The target is a SPOR domain-containing protein from a Pseudomonadota bacterium.

Target sequence: MTDTPLYIQAGAFGSEANAANLRGRLQGAGIEPIFVRRDEVDGRSLYRVRVGPIGSVAEFDRILEQLRALGIEDAQLAAN

Starting nanobody, numbered sequentially along the chain: EVQLVESGGGLVQAGGSLRLSCVASGIISSSDMMAWYRQPPGNERDWVATIYRDKTFYADSVKGRFTVSRDNAKNTLYLQMNSLEPEDTATYYCWDPDRNIWGQGTLVTVSS

Here is the predicted structure of the unmutated complex.
């Protein structure tokens, strides 16, 4: 058995402000825990909006439905 | 520049306790989320615990034995580990997801 939580990437942006805006929308809809992870790709910042840790497949599916209701249909499974 | 430094690891007999600390240096504001992971010898890094604001989350293998907490005034994340088992032997890392930085780790060895 692995203790490996699931994470959902709700969006990725080149702009910190745009990532913060999505984070705020999701927090306002009660979608938490949430963080914005900054990565560097080819010398450019990429801000990934992530939901998790998620402890079950049922919770993962429920959060995906919440994201779809907000118009976020391309959310992706992430390792962390 | 922000760095995370873990401490408090060591050798302990099964049933014992340790408290790990993770100090963030160079930080101005605390992050909403901080986490502990561990890497057993020869294995992949596993999630242990996450603190998000006032909420805590634990891997099933450590629930009831480990407690994550923090002191934002000291920029320090803690992991209280009780009832330690040999399977808890690992290098323990703290992670700041918002900054995407990891500490260098502190080794915990639990003897049978």
């Amino acid at each position: 058995m692995t203790d490996t939580p699931l994470y959902i990437q709700a969006g990725a942006f080149g702009s910190e402000a745009n990532a913060a805006n999505l984070r705020g929308r999701l927090q306002g809809a009660g979608i938490e825990p949430i963080f914005v992870r900054r990565d560097e790709v080819d010398g450019r910042s990429l801000y990934r909006v992530r939901v998790g840790p998620i402890g079950s497949v049922a919770e993962f599916d429920r959060i995906l439905e919440q994201l779809r209701a907000l118009g976020i249909e391309d959310a992706q499974l992430a390792a962390n | 520049e922000v760095q995370l430094v873990e401490s408090g690891g060591g050798l302990v007999q099964a049933g014992g306790s340790l408290r790990l600390s993770c100090v963030a240096s160079g930080i101005i504001s605390s992050s909403d989320m901080m986490a502990w992971y561990r890497q057993p010898p020869g294995n992949e890094r596993d999630w242990v615990a996450t603190i998000y604001r006032d909420k805590t989350f634990y891997a099933d293998s450590v629930k009831g034995r480990f407690t994550v907490s923090r002191d934002n005034a000291k920029n320090t994340l803690y992991l209280q580990m009780n009832s330690l088992e040999p399977e808890d032997t690992a290098t323990y890392y703290c992670w700041d997801p918002d900054r995407n930085i990891w500490g260098q780790g502190t080794l915990v060895t639990v003897s049978s």

All structures and binding effects described here are predicted by computation; none has been measured in a laboratory.

## Mutant 1: Asp32Glu, Thr50Val, Asp98Gly

In the starting binder, Asp32 in CDR1 forms a salt bridge with target Arg23, Thr50 in CDR2 rests against target Pro53, and Asp98 in CDR3 hydrogen-bonds to the backbone of target Val36. With all three replaced, predicted binding is greatly reduced. The mutant cannot be placed reliably on the target, and the loss cannot be assigned to any one replacement.

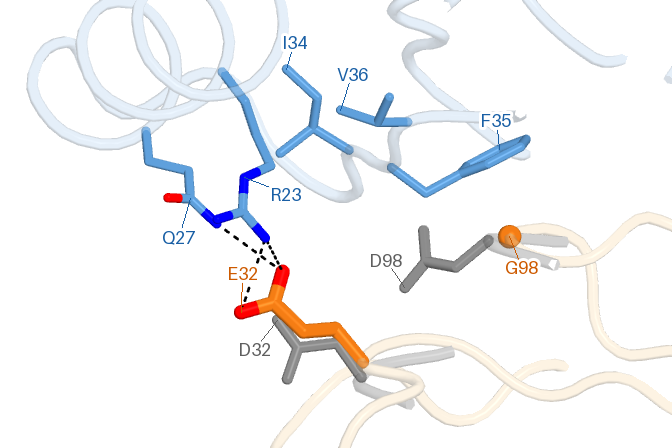
Asp98Gly and Asp32Glu, with old side chains in gray, new ones in orange, and target Arg23, Phe35 and Val36 among the residues in blue. Dashes in these pictures mark polar contacts in a single prediction; the discussion ignores those that don't recur across predictions.

## Mutant 2: Asn100Asp

Binder Asn100 in CDR3 lies against target Arg37 and hydrogen-bonds to target Asp39. The aspartate version is expected to be a weaker binder. It gains a salt bridge with Arg37 but puts a negative charge near Asp39, while binder Tyr52 loses its hydrogen bond to target Glu32. These costs probably outweigh the new attraction.

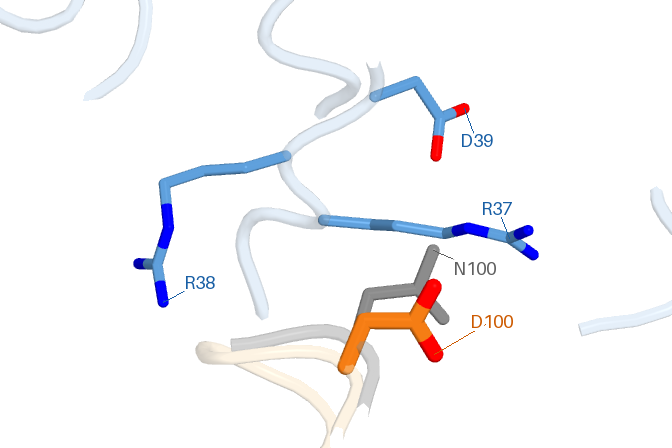
Asn100Asp beside target Arg37, Arg38 and Asp39.

## Mutant 3: Trp95Ile, Pro97Ile

The binder's CDR3 residues Trp95 and Pro97 both touch target Phe35, and Trp95 also reaches target Asn80. Isoleucine at both positions is expected to reduce affinity sharply, and no dependable complex emerges. Hydrophobicity alone may be a poor substitute for a broad aromatic ring or for proline's restraint on the loop.

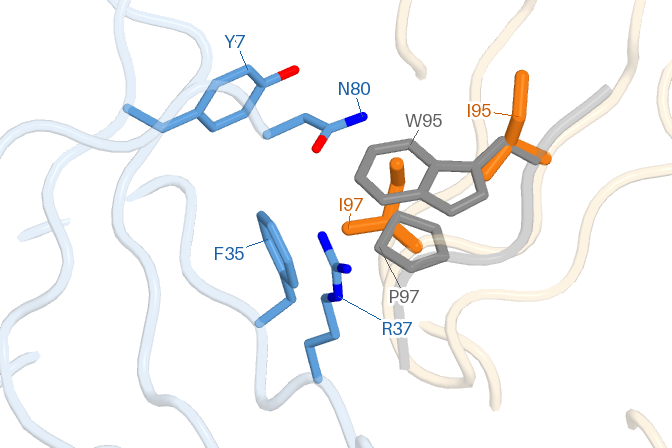
Pro97Ile and Trp95Ile, overlaid on the earlier design's pose, with target Tyr7, Phe35, Arg37 and Asn80.

## Mutant 4: Tyr52Thr

Binder Tyr52 in CDR2 lies along target Glu32, Pro33 and Ile34, and hydrogen-bonds to target Gln27 and Glu32. Predicted binding falls steeply with threonine, leaving the binding mode uncertain. Threonine keeps a hydroxyl, but it is probably too short to reach the same partners or cover the same surface.

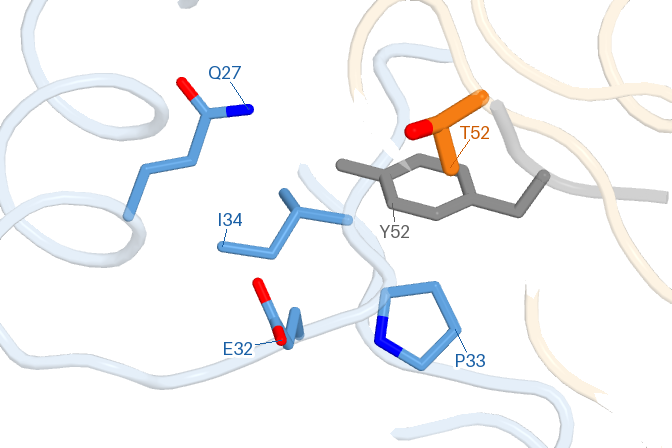
Tyr52Thr with target Gln27, Glu32, Pro33 and Ile34.

## Mutant 5: Thr50Arg, Arg53Ser

In the binder's CDR2, Thr50 contacts target Pro53 and Arg53 makes a salt bridge with target Glu32. This mutant is expected to be a much weaker binder. There is no trustworthy geometry to inspect, but arginine may be too bulky at position 50, and serine cannot form the salt bridge.

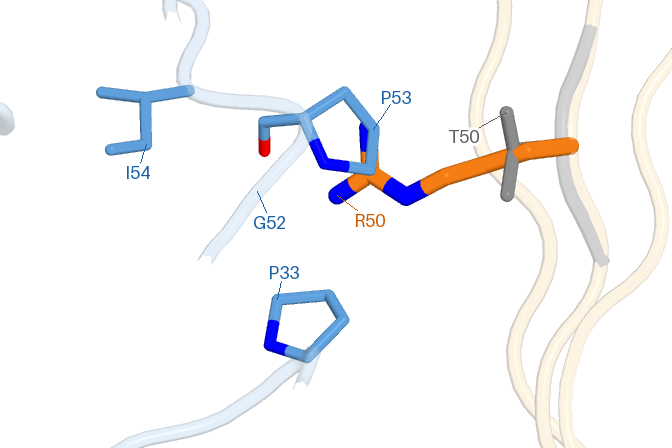
Thr50Arg, superimposed on the earlier design's pose, near target Pro33, Gly52, Pro53 and Ile54.

## Mutant 6: Met33Pro, Pro97Ile

Binder Met33 in CDR1 covers target Pro33 and Phe35, and binder Pro97 meets the same phenylalanine. Replacing the pair greatly reduces predicted binding, and the nanobody finds no convincing placement. Adding a proline to one loop and removing one from another could reshape both around this hydrophobic patch.

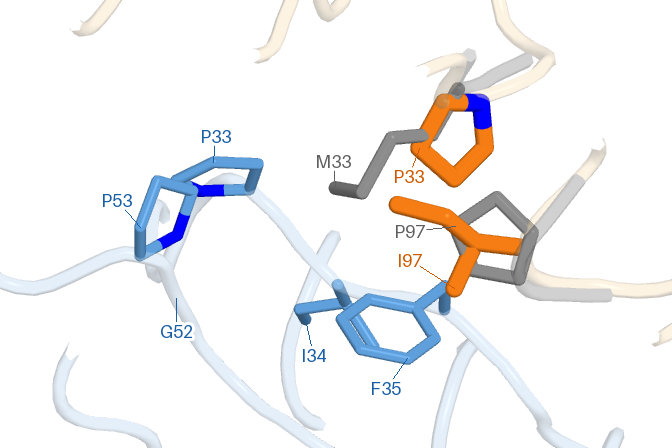
Met33Pro and Pro97Ile near target Pro33, Phe35 and Pro53.

## Mutant 7: Tyr52Trp

This replacement enlarges binder Tyr52, the hydrogen-bond partner of target Gln27 and Glu32. It is expected to reduce affinity. Tryptophan still lies against target Glu32 and Pro33, but trades the old hydrogen bonds for one to the backbone of target Ile34. The salt bridge to Glu32 also passes from binder Arg53 to binder Lys55. The larger ring seems to fit while imperfectly replacing tyrosine's polar contacts.

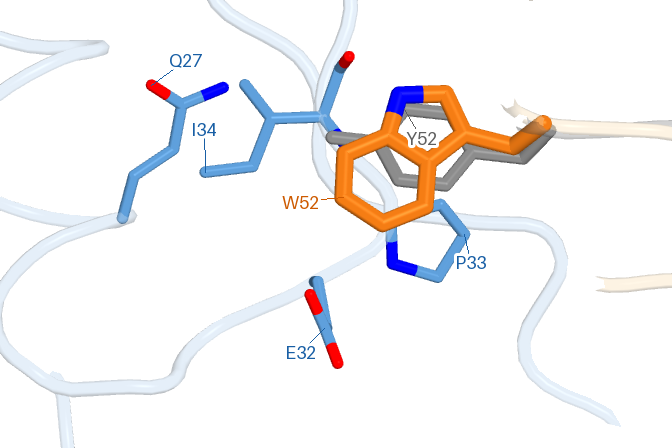
Tyr52Trp against target Gln27, Glu32, Pro33 and Ile34.

## Mutant 8: Asp32Ser, Thr50Ser, Asn100Thr

Binder Asp32 pairs with target Arg23, binder Thr50 touches target Pro53, and binder Asn100 contacts target Arg37 and Asp39. With small hydroxyl side chains at all three positions, predicted binding is far weaker and the complex is poorly defined. Losses of charge and surface contact may add up.

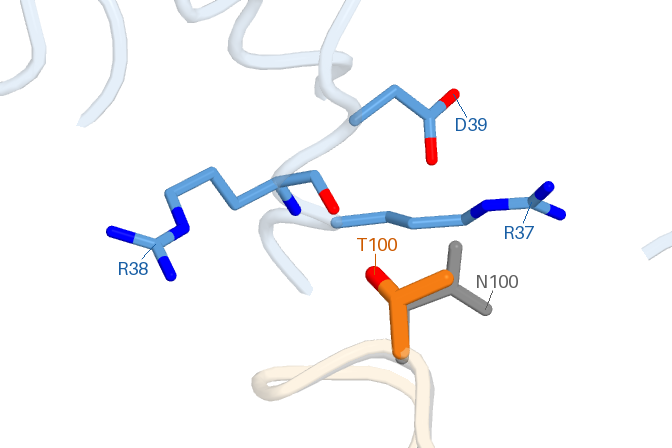
Asn100Thr, overlaid on the earlier design's pose, with target Arg37, Arg38 and Asp39.

## Mutant 9: Asp32Asn, Asp54Thr, Pro97Leu

On the binder, Asp32 pairs with target Arg23, Asp54 in CDR2 has no lasting target contact, and Pro97 sits against target Phe35. The combination is expected to reduce affinity greatly. The nanobody docks differently, with its Leu97 against target Met1 and Val57 and neither Asn32 nor Thr54 steadily engaged. Those leucine contacts probably reflect the loss of the original fit.

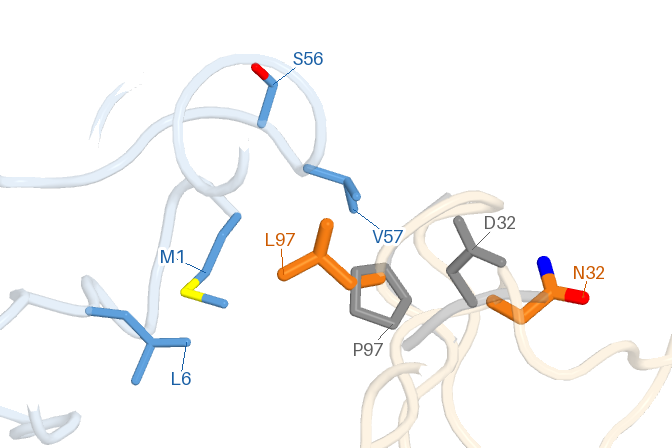
Pro97Leu and Asp32Asn, with the old binder overlaid on the new pose, near target Met1, Leu6, Ser56 and Val57.

## Mutant 10: Thr50His

Here binder Thr50, which rests on target Pro53, is replaced alone. Predicted binding is greatly reduced, with no reliable bound arrangement. The space may be too tight for a ring. The earlier valine, arginine and serine mutants are consistent with a demanding position, though each carries other replacements.

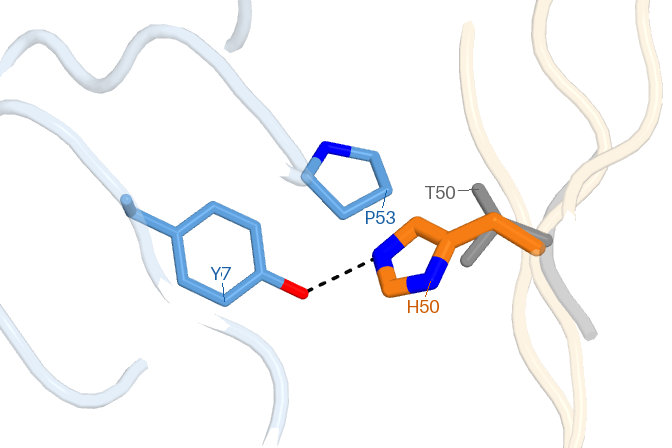
Thr50His with target Tyr7 and Pro53.

## Mutant 11: Tyr52Phe

Phenylalanine removes only the hydroxyl from binder Tyr52, which hydrogen-bonds to target Gln27 and Glu32. The mutant is expected to be a much weaker binder, so the starting design is still the running best. Its placement is uncertain, but the result suggests that a ring alone is insufficient. Tryptophan, which can still donate a hydrogen bond, costs less.

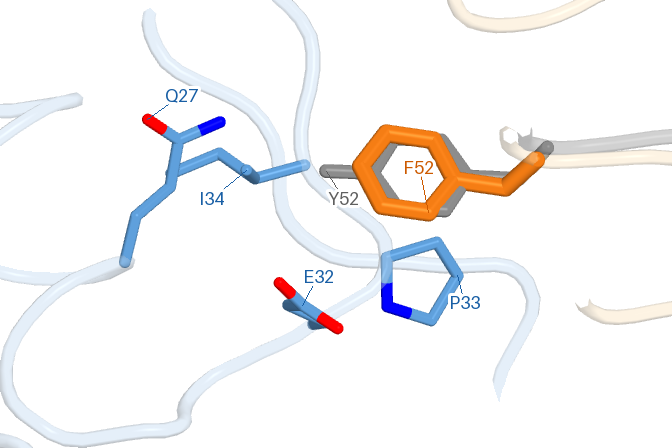
Tyr52Phe beside target Gln27, Glu32, Pro33 and Ile34.

## Mutant 12: Phe57Met, Asp98Glu

Binder Phe57 in CDR2 touches target Pro33 and Pro53, while binder Asp98 hydrogen-bonds to the backbone of target Val36. Predicted binding is improved, and this becomes the running best.

Binder Met57 keeps both proline contacts and also reaches target Met1. Binder Glu98 pairs backbone to backbone with target Arg38, while binder Tyr52 loses touch with target Ile34. Methionine's flexibility, a better-seated CDR3, or both could explain the gain.

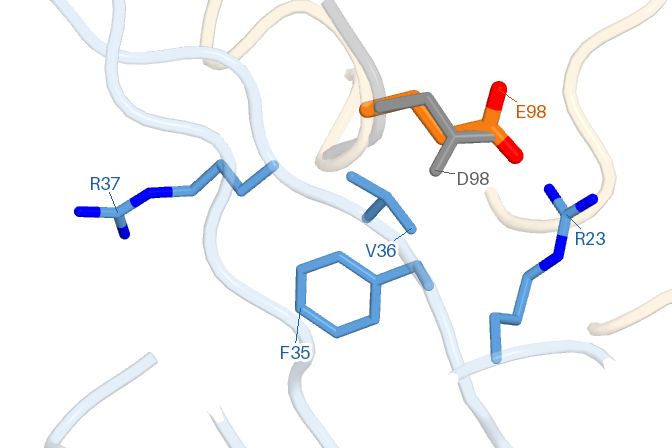
Asp98Glu with target Arg23, Phe35, Val36 and Arg37.

## Mutant 13: Met33Ile, Tyr52Phe, Pro97Ile

In the new running best, Met33 covers target Pro33 and Phe35, Tyr52 touches target Pro33 and hydrogen-bonds to target Glu32, and Pro97 meets target Phe35. A large drop in affinity is predicted.

Both isoleucines still reach Phe35, but binder Ile33 misses target Pro33 and binder Phe52 loses target Glu32. In the binder's framework, Tyr37 loses its hydrogen bond to target Tyr7 and Trp47 parts from target Met1. The missing hydroxyl is a plausible contributor, given mutant 11.

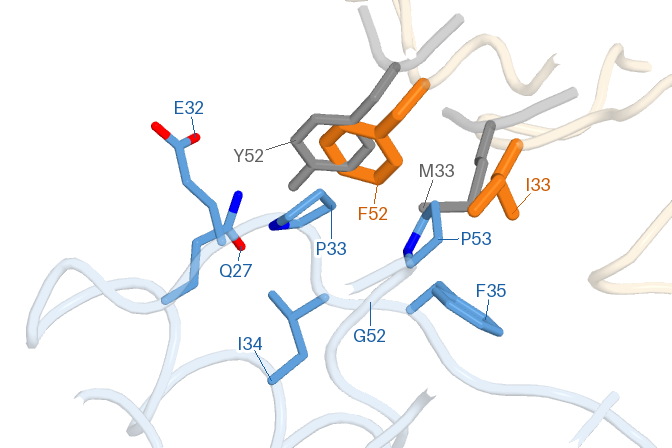
Met33Ile and Tyr52Phe near target Glu32, Pro33, Phe35 and Pro53.

## Mutant 14: Tyr52Ala, Met57Phe, Glu98Phe

Binder Tyr52 engages target Glu32 and Pro33, binder Met57 touches target Met1, Pro33 and Pro53, and binder Glu98 pairs with the backbone of target Arg38. Predicted binding is sharply reduced, and no clear docking remains. Removing the tyrosine ring and hydroxyl could be enough to explain this, although the other replacements may contribute.

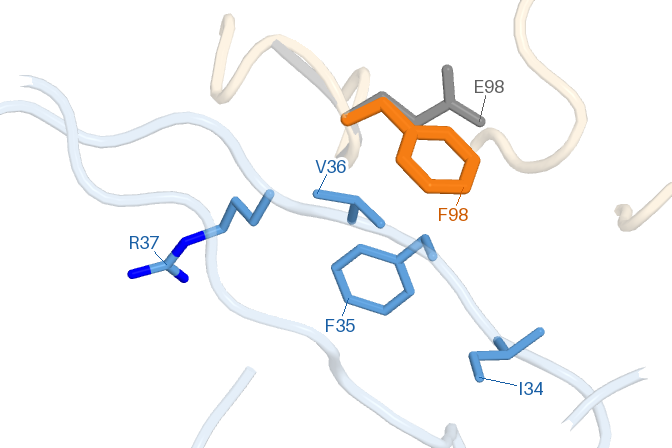
Glu98Phe, superimposed on the earlier design's pose, with target Ile34, Phe35, Val36 and Arg37.

## Mutant 15: Met57Tyr

Tyrosine replaces binder Met57 among target Met1, Pro33 and Pro53. The result is expected to be a weaker binder. Like the original phenylalanine, tyrosine touches the prolines but misses Met1, which suggests that a flexible chain suits this spot better than a rigid ring.

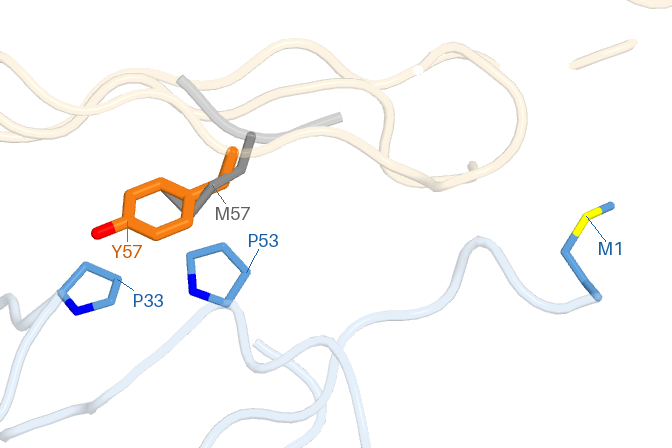
Met57Tyr with target Met1, Pro33 and Pro53.

## Mutant 16: Asp54Thr, Glu98Asp

Binder Asp54 has no persistent partner on the target, while binder Glu98 makes the backbone hydrogen bond with target Arg38. Together these replacements are expected to reduce affinity substantially.

Binder Asp98 returns to the backbone of target Val36 and forms a salt bridge with target Arg23, and binder Tyr52 regains target Ile34. However, the Arg38 bond goes, as do backbone bonds from binder Trp47 and Asp60 to target Asp3 and Met1, respectively. Backbone pairing may matter more than the added salt bridge, though Asp54Thr could share the blame.

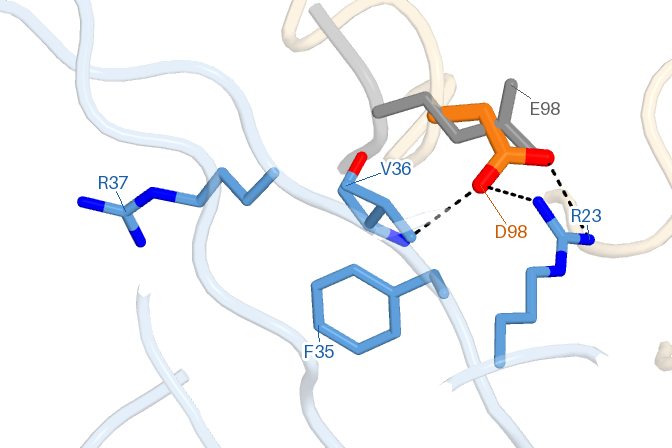
Glu98Asp near target Arg23, Phe35, Val36 and Arg37.

## Mutant 17: Asn100Asp

Binder Asn100 still touches target Arg37 and hydrogen-bonds to target Asp39, now in a design carrying Met57 and Glu98. Aspartate is expected to enhance affinity and joins the running best.

Binder Asp100 forms the Arg37 salt bridge without the close approach to Asp39 seen in mutant 2, and the backbone of binder Pro97 also bonds to Arg37. This apparently outweighs losing the salt bridge from binder Arg53 to target Glu32 and the contacts of binder Ala59 and Ser61 with target Asp3. The same replacement thus has opposite effects in two backgrounds, perhaps because CDR3 now sits differently.

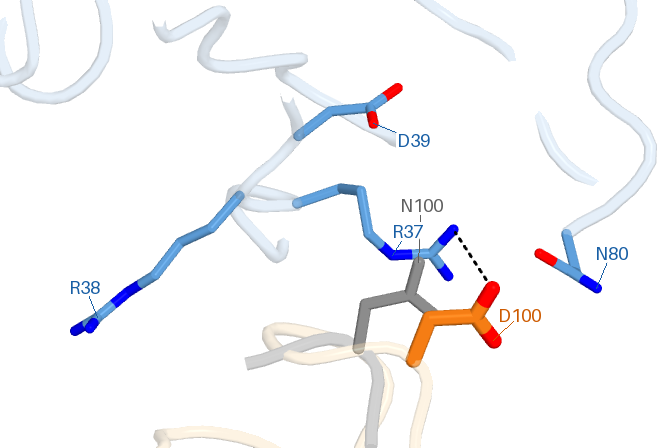
Asn100Asp with target Arg37, Arg38, Asp39 and Asn80.

## Mutant 18: Ser29Leu, Asp32Asn, Tyr58Trp

In the binder's CDR1, Ser29 only grazes target Arg38, and Asp32 by now has no stable partner. Binder Tyr58 in CDR2 just brushes target Met1. Predicted binding is improved, and all three replacements are kept.

Binder Asn32 hydrogen-bonds to the backbone of target Ile34, whereas Leu29 makes no lasting contact and Trp58 remains marginal. Binder Glu98 settles against target Phe35 and Val36, while binder Met33 loses a contact with target Pro53. Asparagine's ability to donate a hydrogen bond is a plausible explanation, but no mutant isolates it.

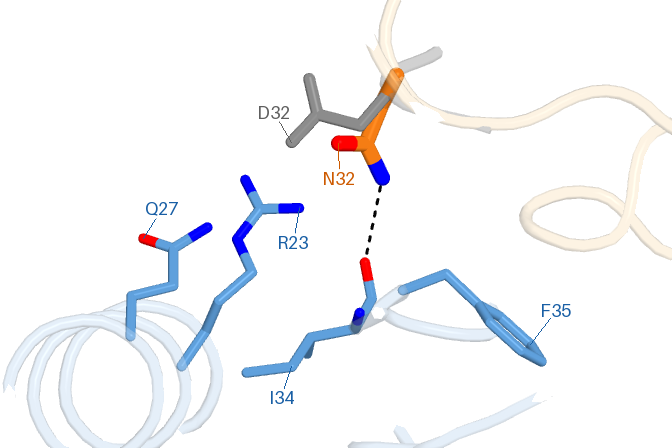
Asp32Asn beside target Arg23, Gln27, Ile34 and Phe35.

## The overall best and what the predictions favor

Mutant 18 is the overall best and is expected to be a much stronger binder than the starting design. It carries Ser29Leu, Asp32Asn, Phe57Met, Tyr58Trp, Asp98Glu and Asn100Asp.

Final sequence: EVQLVESGGGLVQAGGSLRLSCVASGIILSSNMMAWYRQPPGNERDWVATIYRDKTMWADSVKGRFTVSRDNAKNTLYLQMNSLEPEDTATYYCWDPERDIWGQGTLVTVSS

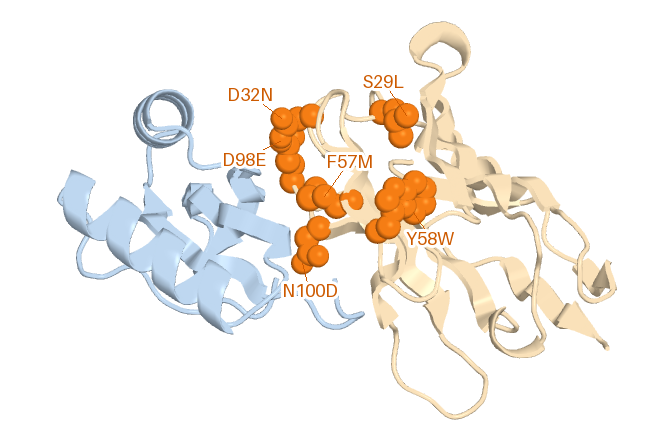
The whole final complex, with the target in pale blue, the binder in pale orange and side chains that differ from the start as orange spheres.

The predictions favor a binder that follows the target from Glu32 to Arg38 and covers the hydrophobic surface of target Pro33, Phe35 and Pro53. Flexible methionines at binder positions 33 and 57, a compact Thr50 and Pro97 supply that cover. The clearest preference is for binder Tyr52, whose ring and hydroxyl both appear to matter.

Backbone hydrogen bonds are also favored: binder Asn32 to target Ile34, binder Glu98 to target Arg38, and framework Trp47 and Asp60 to the target's N-terminus. Binder Tyr37 and Trp95 add contacts with target Tyr7 and Asn80, respectively. Aspartate at binder position 100 is favored when it can reach target Arg37 while staying clear of target Asp39.

On the binder, the predictions argue against replacing Tyr52, or putting histidine at position 50 or tyrosine at 57. They also disfavor changing Met33, Trp95 or Pro97, or shortening Glu98, although that evidence comes only from combined replacements.